Point mutations in a nanobody modelled against a Sulfolobus virus coat protein C-terminal domain-containing protein from unclassified Thermoproteus

Target sequence: MPKRKAPDNLVGETISRILDRCGVAGPMRATYHGFGRKIWSIAQKHGDQSSINDAIAQYQTHYGANPEILKIITESLLKLNYT

Starting nanobody, numbered sequentially along the chain: QVQLQESGGGLVQAGSSLRLACAATGSNFYTVNMGWYRQAPGKQRGMVAIITLTDRTNYADSVKGRFTISRDNAKNTVYLQMNSLKPEDTATYYCHADVFRITPRGVLEYDYWGQGTQVTVSS

Co-folded model of the target and the binder:
Amino acid sequence: MPKRKAPDNLVGETISRILDRCGVAGPMRATYHGFGRKIWSIAQKHGDQSSINDAIAQYQTHYGANPEILKIITESLLKLNYT
Amino acid sequence: QVQLQESGGGLVQAGSSLRLACAATGSNFYTVNMGWYRQAPGKQRGMVAIITLTDRTNYADSVKGRFTISRDNAKNTVYLQMNSLKPEDTATYYCHADVFRITPRGVLEYDYWGQGTQVTVSS
């Protein structure tokens, strides 16, 4: 069954909407967009949960990203990729 | 479905404290913003306090310094500590949650409201 692929602008728009509603402003927006692109790349390569967990831990630990926002972005992009 | 359950209301004398709690329950949801609103008879429902996922807060001017909102994300629960209560704080207090549901078609946003809990402050 062929995977549905979303265009890059939909990925960015999805992330921006999440960040708007979560009240994220300033430089951290770029950090979350970077995370989202990393997750999207992993997802498109049939990435395993271990790679996703490592990305979440990296962004939480090294960038101080909020773990709930990382989880929301992750689930959103994974569901977008597999539709 | 997401359900919000408030607790902690009651009748107290002016100067007293109360702590309200509101738990969000259900499946397949993320609470984003949570908060408390209140409505006295003959008035419109007004914001009291809001807290974001990142613990940023916003308060109505009339409660600043007296009320404190907090949340426990593991329990999907929001609290309102109400100190130095005044008769003008008398109202029905409603819990509100701004919720994401994530679907294959995208992120859906919903507002959920509790049934309300009465706070009555006598002089």
């Amino acid at each position: 069954m062929p995977k549905r692929k979303a265009p890059d602008n939909l990925v960015g728009e999805t992330i921006s909407r999440i960040l708007d509603r979560c009240g994220v402003a300033g430089p951290m927006r770029a950090t979350y967009h970077g995370f989202g692109r990393k997750i999207w790349s992993i997802a498109q390569k049939h990435g395993d949960q271990s790679s996703i967990n490592d990305a979440i831990a990296q962004y939480q630990t090294h960038y101080g990203a909020n773990p709930e926002i990382l989880k929301i972005i992750t689930e959103s992009l994974l569901k977008l990729n597999y539709t | 479905q997401v359900q919000l359950q408030e607790s902690g209301g009651g009748l107290v004398q002016a100067g007293s404290s109360l702590r309200l709690a509101c738990a969000a329950t259900g499946s397949n949801f993320y609470t984003v913003n949570m908060g408390w609103y209140r409505q006295a008879p003959g008035k419109q429902r007004g914001m009291v306090a809001i807290i974001t996922l990142t613990d940023r807060t916003n308060y109505a001017d009339s409660v600043k310094g007296r009320f404190t909102i907090s949340r426990d994300n593991a329990k999907n629960t929001v609290y309102l500590q109400m100190n130095s209560l005044k008769p003008e704080d008398t109202a029905t207090y409603y819990c509100h949650a701004d919720v994401f549901r994530i679907t294959p078609r995208g992120v859906l946003e919903y507002d959920y409201w509790g049934q309300g809990t009465q706070v009555t402050v006598s002089s």

All structures and outcomes reflect a model's predictions rather than laboratory measurements.

In a word, the prediction for T54->S, in the binder's CDR2, was better. T54 had rested against target N66, whereas S54 packed on target V24 and hydrogen-bonded to the backbone of C22 and G23. Binder T52 and L53 also gained contacts there. Losing the methyl group probably let CDR2 settle closer to this target loop. The mutant became the working design.

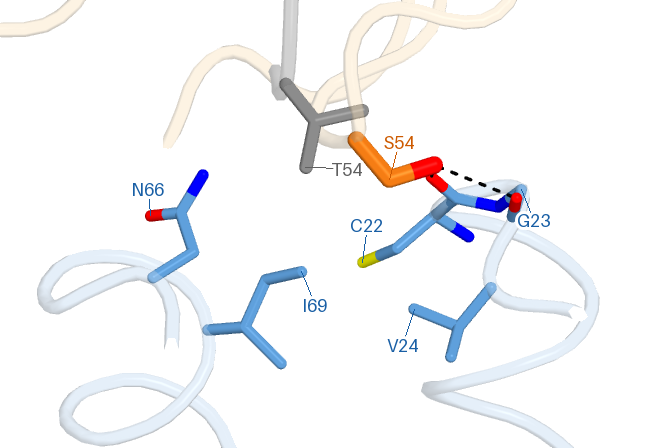
T54->S near target C22, G23, V24, N66 and I69, with the old side chain gray, the new one orange and target residues blue. Only one of the repeated predictions is pictured each time, with dashes for its possible hydrogen bonds; the text counts only contacts that most of the models share.

The F100->R form, altered in CDR3, was predicted to grip the target far less tightly. F100 had packed against target R21 and I72, and the mutant could not be placed with confidence. A positive charge beside R21 was probably a poor substitute for a nonpolar ring. F100 was kept.

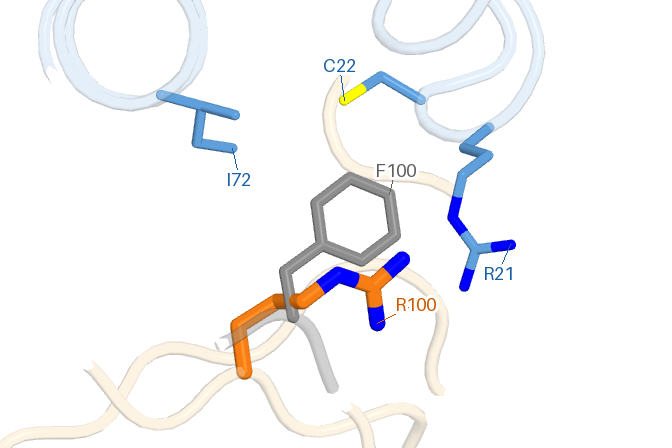
F100->R with target R21, C22 and I72.

Given R56->Y in CDR2, the model expected greatly diminished binding. R56 had lain against target G23, and no reliable arrangement emerged with tyrosine. A rigid ring may have suited the loop less well than a flexible side chain, though that contact hardly explained so large an effect. R56 stayed.

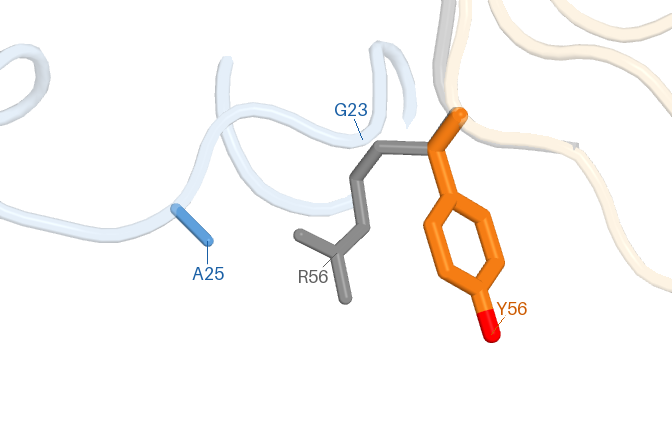
R56->Y with target G23 and A25.

V107->I in the binder's CDR3 strengthened predicted binding. Both side chains packed on target I18, and the extra carbon plausibly covered this hydrophobic helix residue more fully. Binder E109 stopped packing on target R21, but the mutation was carried forward.

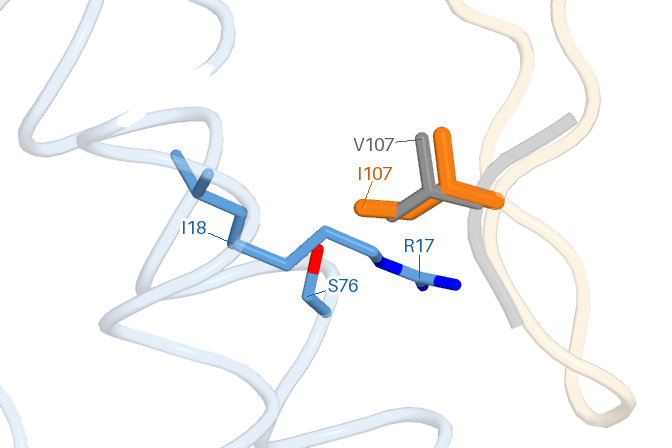
V107->I with target R17, I18 and S76.

Y30->I, in CDR1, was predicted to be strongly affinity-reducing. Y30 had lain along target helix residues K71, I72 and E75, hydrogen-bonding to E75. I30 touched E68, K71 and I72 but had no group to make that bond. Binder T52 and I102 also lost contacts, suggesting a wider disturbance. The mutant was dropped.

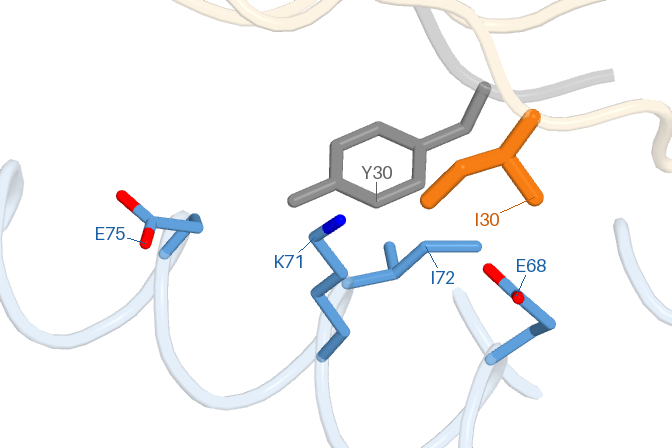
Y30->I with target E68, K71, I72 and E75.

The predicted outcome of I102->L, in CDR3, was much worse. I102 had packed on target I72, E75 and S76, with its backbone hydrogen-bonded to K79. L102 only packed against E75 and K79. Because the two residues are isomers, the fit appeared to depend on shape as well as hydrophobicity. I102 remained.

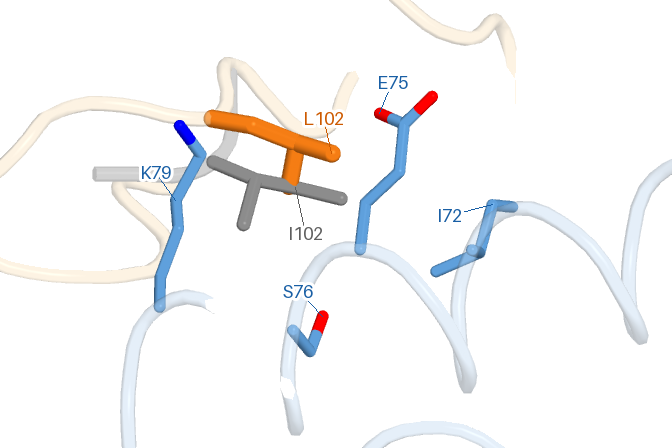
I102->L with target I72, E75, S76 and K79.

The form carrying S54->H in CDR2 and I102->Q in CDR3 had a far weaker predicted grip. S54 had bonded to the backbone of target C22 and G23, and I102 had lain on the helix from I72 to K79. The mutant's placement was uncertain. Histidine may have crowded the loop and glutamine may have been too polar for the helix, but the effects could not be separated. Neither was kept.

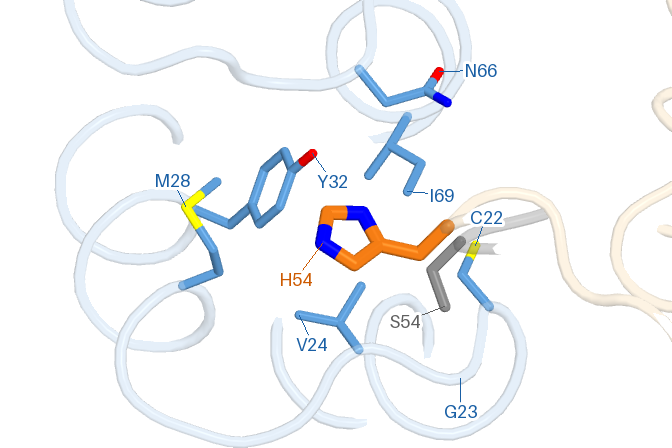
S54->H with target C22, G23, V24, N66 and I69 among the residues drawn.

With T52->Y in CDR2 and D98->E in CDR3, binding was expected to improve. Y52 gave up threonine's hydrogen bond to the target C22 backbone and packed on both C22 and G23. E98, like D98, formed a salt bridge with target R21. Binder Y30 and F100 each lost some packing. The broader ring or the longer acid could have helped, but neither was tested alone. Both entered the working design.

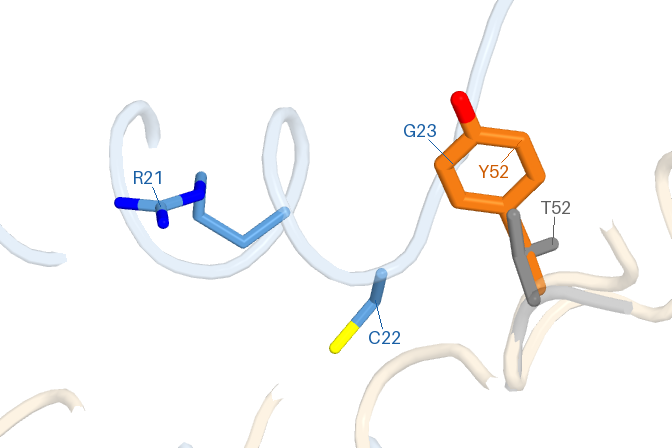
T52->Y with target R21, C22 and G23.

F100->R, introduced into this updated binder, greatly weakened predicted binding. F100 had been packing on target I18 and R21, and arginine again left the complex without a dependable pose. The repeat supported the inference that this site disfavored a positive charge. The working design was unchanged.

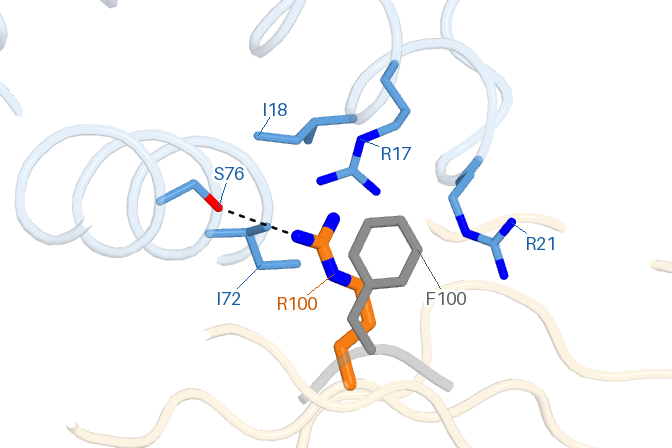
F100->R with target R17, I18, R21, I72 and S76.

Y30->H in CDR1 was classed as affinity-reducing in the prediction. H30 preserved the hydrogen bond to target E75 and the packing on I72, but lost contact with K71. Although binder S54 gained packing on target G23, the smaller ring apparently covered the helix less well. Y30 was retained.

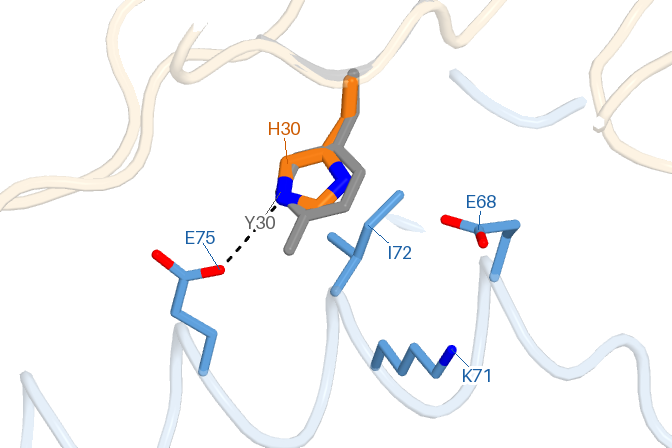
Y30->H with target E68, K71, I72 and E75.

For L53->K in CDR2, the prediction was far worse. L53 had nestled among target C22, E68 and I69, with a backbone hydrogen bond to N66. The lysine mutant had no trustworthy placement. Burying a charge against C22 and I69 probably cost more than nearby E68 could repay, and L53 stayed.

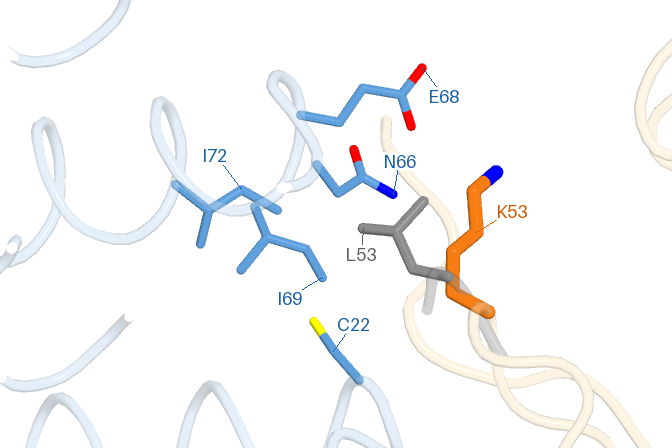
L53->K with target C22, N66, E68, I69 and I72.

The N33->K form, altered in CDR1, was predicted to hold the target more tightly. N33 had hydrogen-bonded to the backbone of target R21, whereas K33 made no persistent contact. Binder S54 gained packing on target G23, and F100 on I72. Any benefit therefore seemed indirect, as the contacts at position 33 did not explain it. This mutant became the working design.

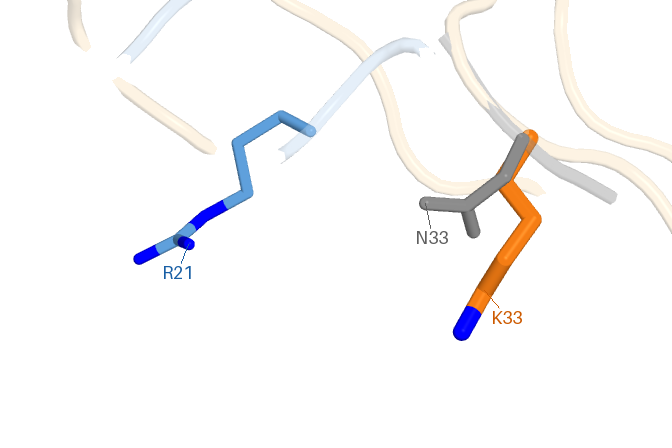
N33->K with target R21.

Given V32->I in CDR1, the model expected essentially unaltered binding. Both residues packed on target R21 and C22, and binder Y30 regained packing on target E75. The site seemed to accommodate an extra carbon without profiting from it. V32 was kept.

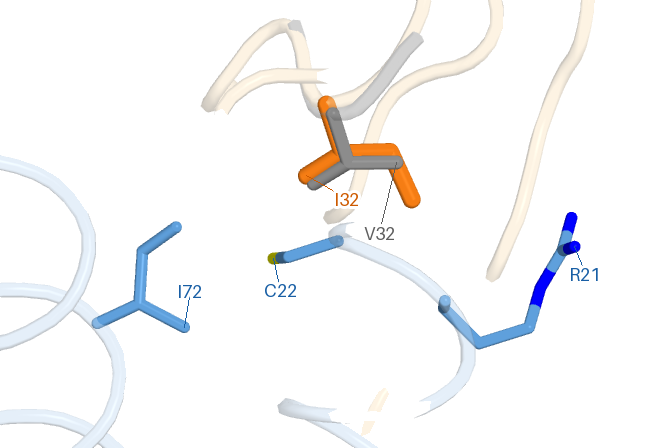
V32->I with target R21, C22 and I72.

I102->S in the binder's CDR3 weakened modelled binding. S102 kept the backbone bond to target K79, touched E75, S76 and K79, and added a hydrogen bond to S76. However, both it and binder F100 lost contact with target I72. The polar bond and new packing by binder Y30 and N73 apparently did not offset that hydrophobic loss. The mutation was discarded.

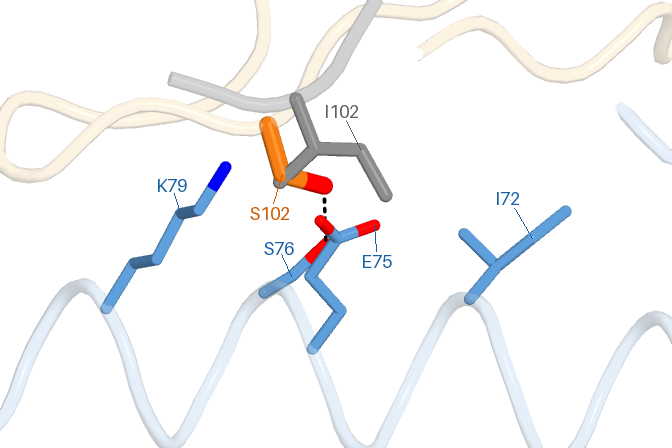
I102->S with target I72, E75, S76 and K79.

The predicted effect of Y30->L in CDR1 was affinity-reducing. L30 still packed on target I72 but could not hydrogen-bond to E75, and binder I107 lost its backbone bond to target R17. Alongside the isoleucine and histidine results, this suggested that the position needed both tyrosine's large ring and its polar tip. Y30 remained.

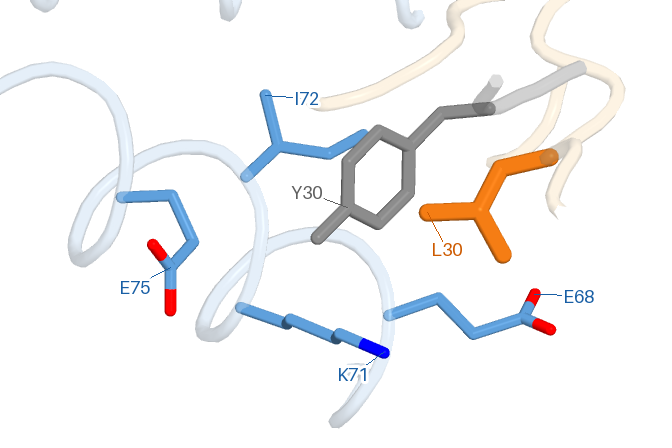
Y30->L with target E68, K71, I72 and E75.

In a word, the prediction for N58->D in CDR2 with F100->L in CDR3 was neutral. Neither residue at position 58 engaged the target consistently. L100 packed on target R21 but lacked phenylalanine's contacts with I18 and I72. A smaller nonpolar residue thus seemed tolerable, although compensation by D58 could not be excluded. Neither mutation was adopted.

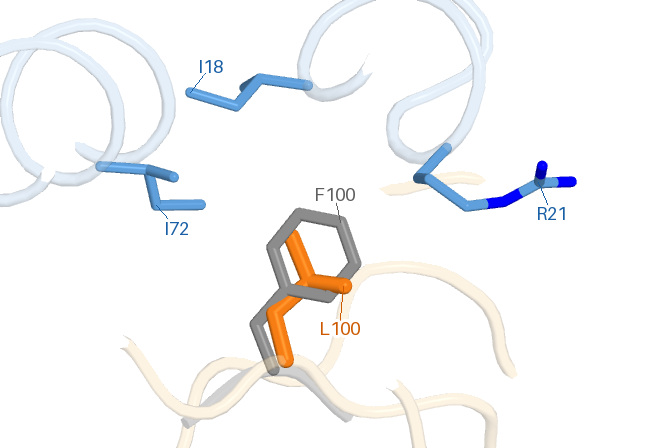
F100->L with target I18, R21 and I72.

The form with L53->Y in CDR2 and T103->V in CDR3 was predicted to grip much less tightly. Y53 kept leucine's contacts with target C22, E68 and N66 but exchanged I69 for I72, while binder S54 and F100 lost packing. Position 103 only grazed target K79 before and after. The bulky ring was the likelier cause, though it was not tested alone. Both mutations were dropped.

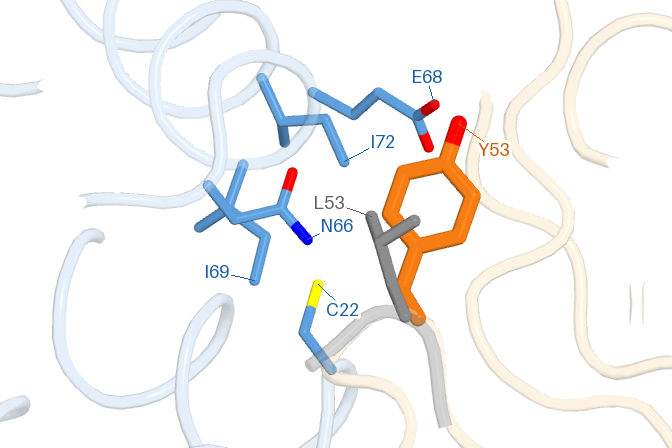
L53->Y with target C22, N66, E68, I69 and I72.

Given F100->Y in CDR3, diminished binding was expected. Y100 packed on target I18, R21 and I72 as F100 had, and binder Y30 gained contact with target E68. However, binder I102 lost its packing on target I72 and S76 and its backbone bond to K79. The added hydroxyl may have displaced this part of CDR3. F100 was retained.

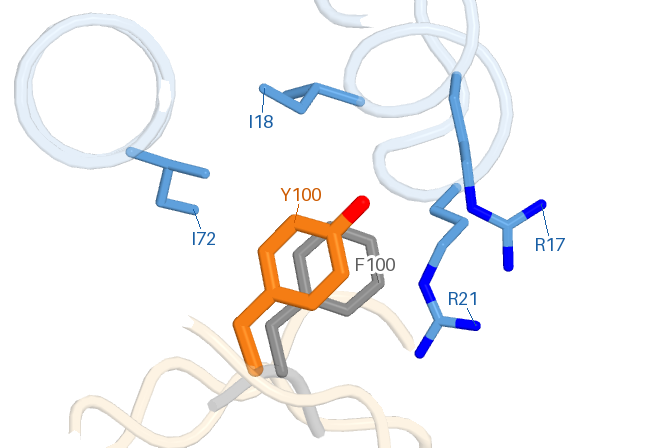
F100->Y with target R17, I18, R21 and I72.

The reversion S54->T in the binder's CDR2 greatly weakened predicted binding. T54 kept most of serine's contacts with target C22, G23 and V24, but its side chain no longer bonded to the C22 backbone. Binder L53 also lost its backbone bond to target N66. As in the first mutant, the extra methyl seemed to hinder a close fit, and S54 stayed.

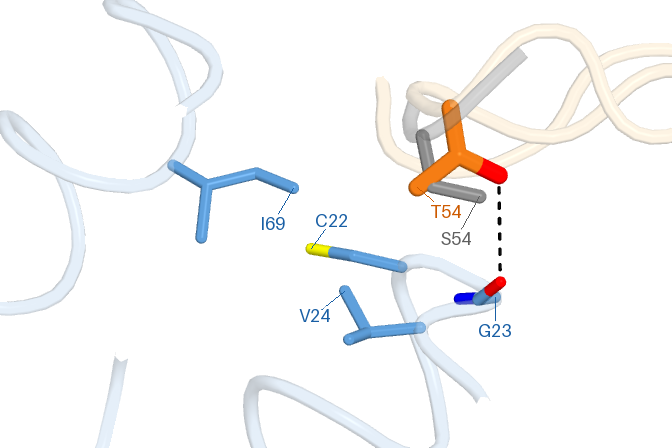
S54->T with target C22, G23, V24 and I69.

The best design overall carried N33->K, T52->Y, T54->S, D98->E and V107->I. It was predicted to bind far better than the starting nanobody, with a confidently modelled interface.

Final sequence: QVQLQESGGGLVQAGSSLRLACAATGSNFYTVKMGWYRQAPGKQRGMVAIIYLSDRTNYADSVKGRFTISRDNAKNTVYLQMNSLKPEDTATYYCHAEVFRITPRGILEYDYWGQGTQVTVSS

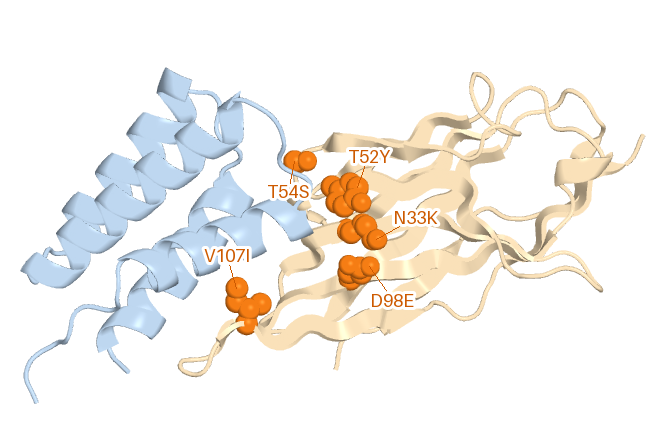
The final complex, with the target pale blue, the binder pale orange and side chains that differ from the start as orange spheres.

Against the target's C22 to V24 stretch, the predictions favored a small serine at binder position 54 to bond with the backbone, and a leucine at 53 to pack on target C22 and I69. They also favored keeping R56, and preferred Y52 and E98 as a pair. Along the target's I72 to K79 helix, they favored tyrosine at binder position 30 to reach E75 and isoleucine at 102 to cover I72 and S76.

Around target R17, I18 and R21, the predictions favored nonpolar F100 and I107, with valine or isoleucine at 32 and acidic E109 pairing with the target arginines. Lysine was preferred at 33 despite making no steady contact. The changes to avoid were a positive charge at 53 or 100, tyrosine at 56 or 100 and probably at 53, extra bulk at 54, and every tested replacement of Y30 or I102, including those that looked conservative.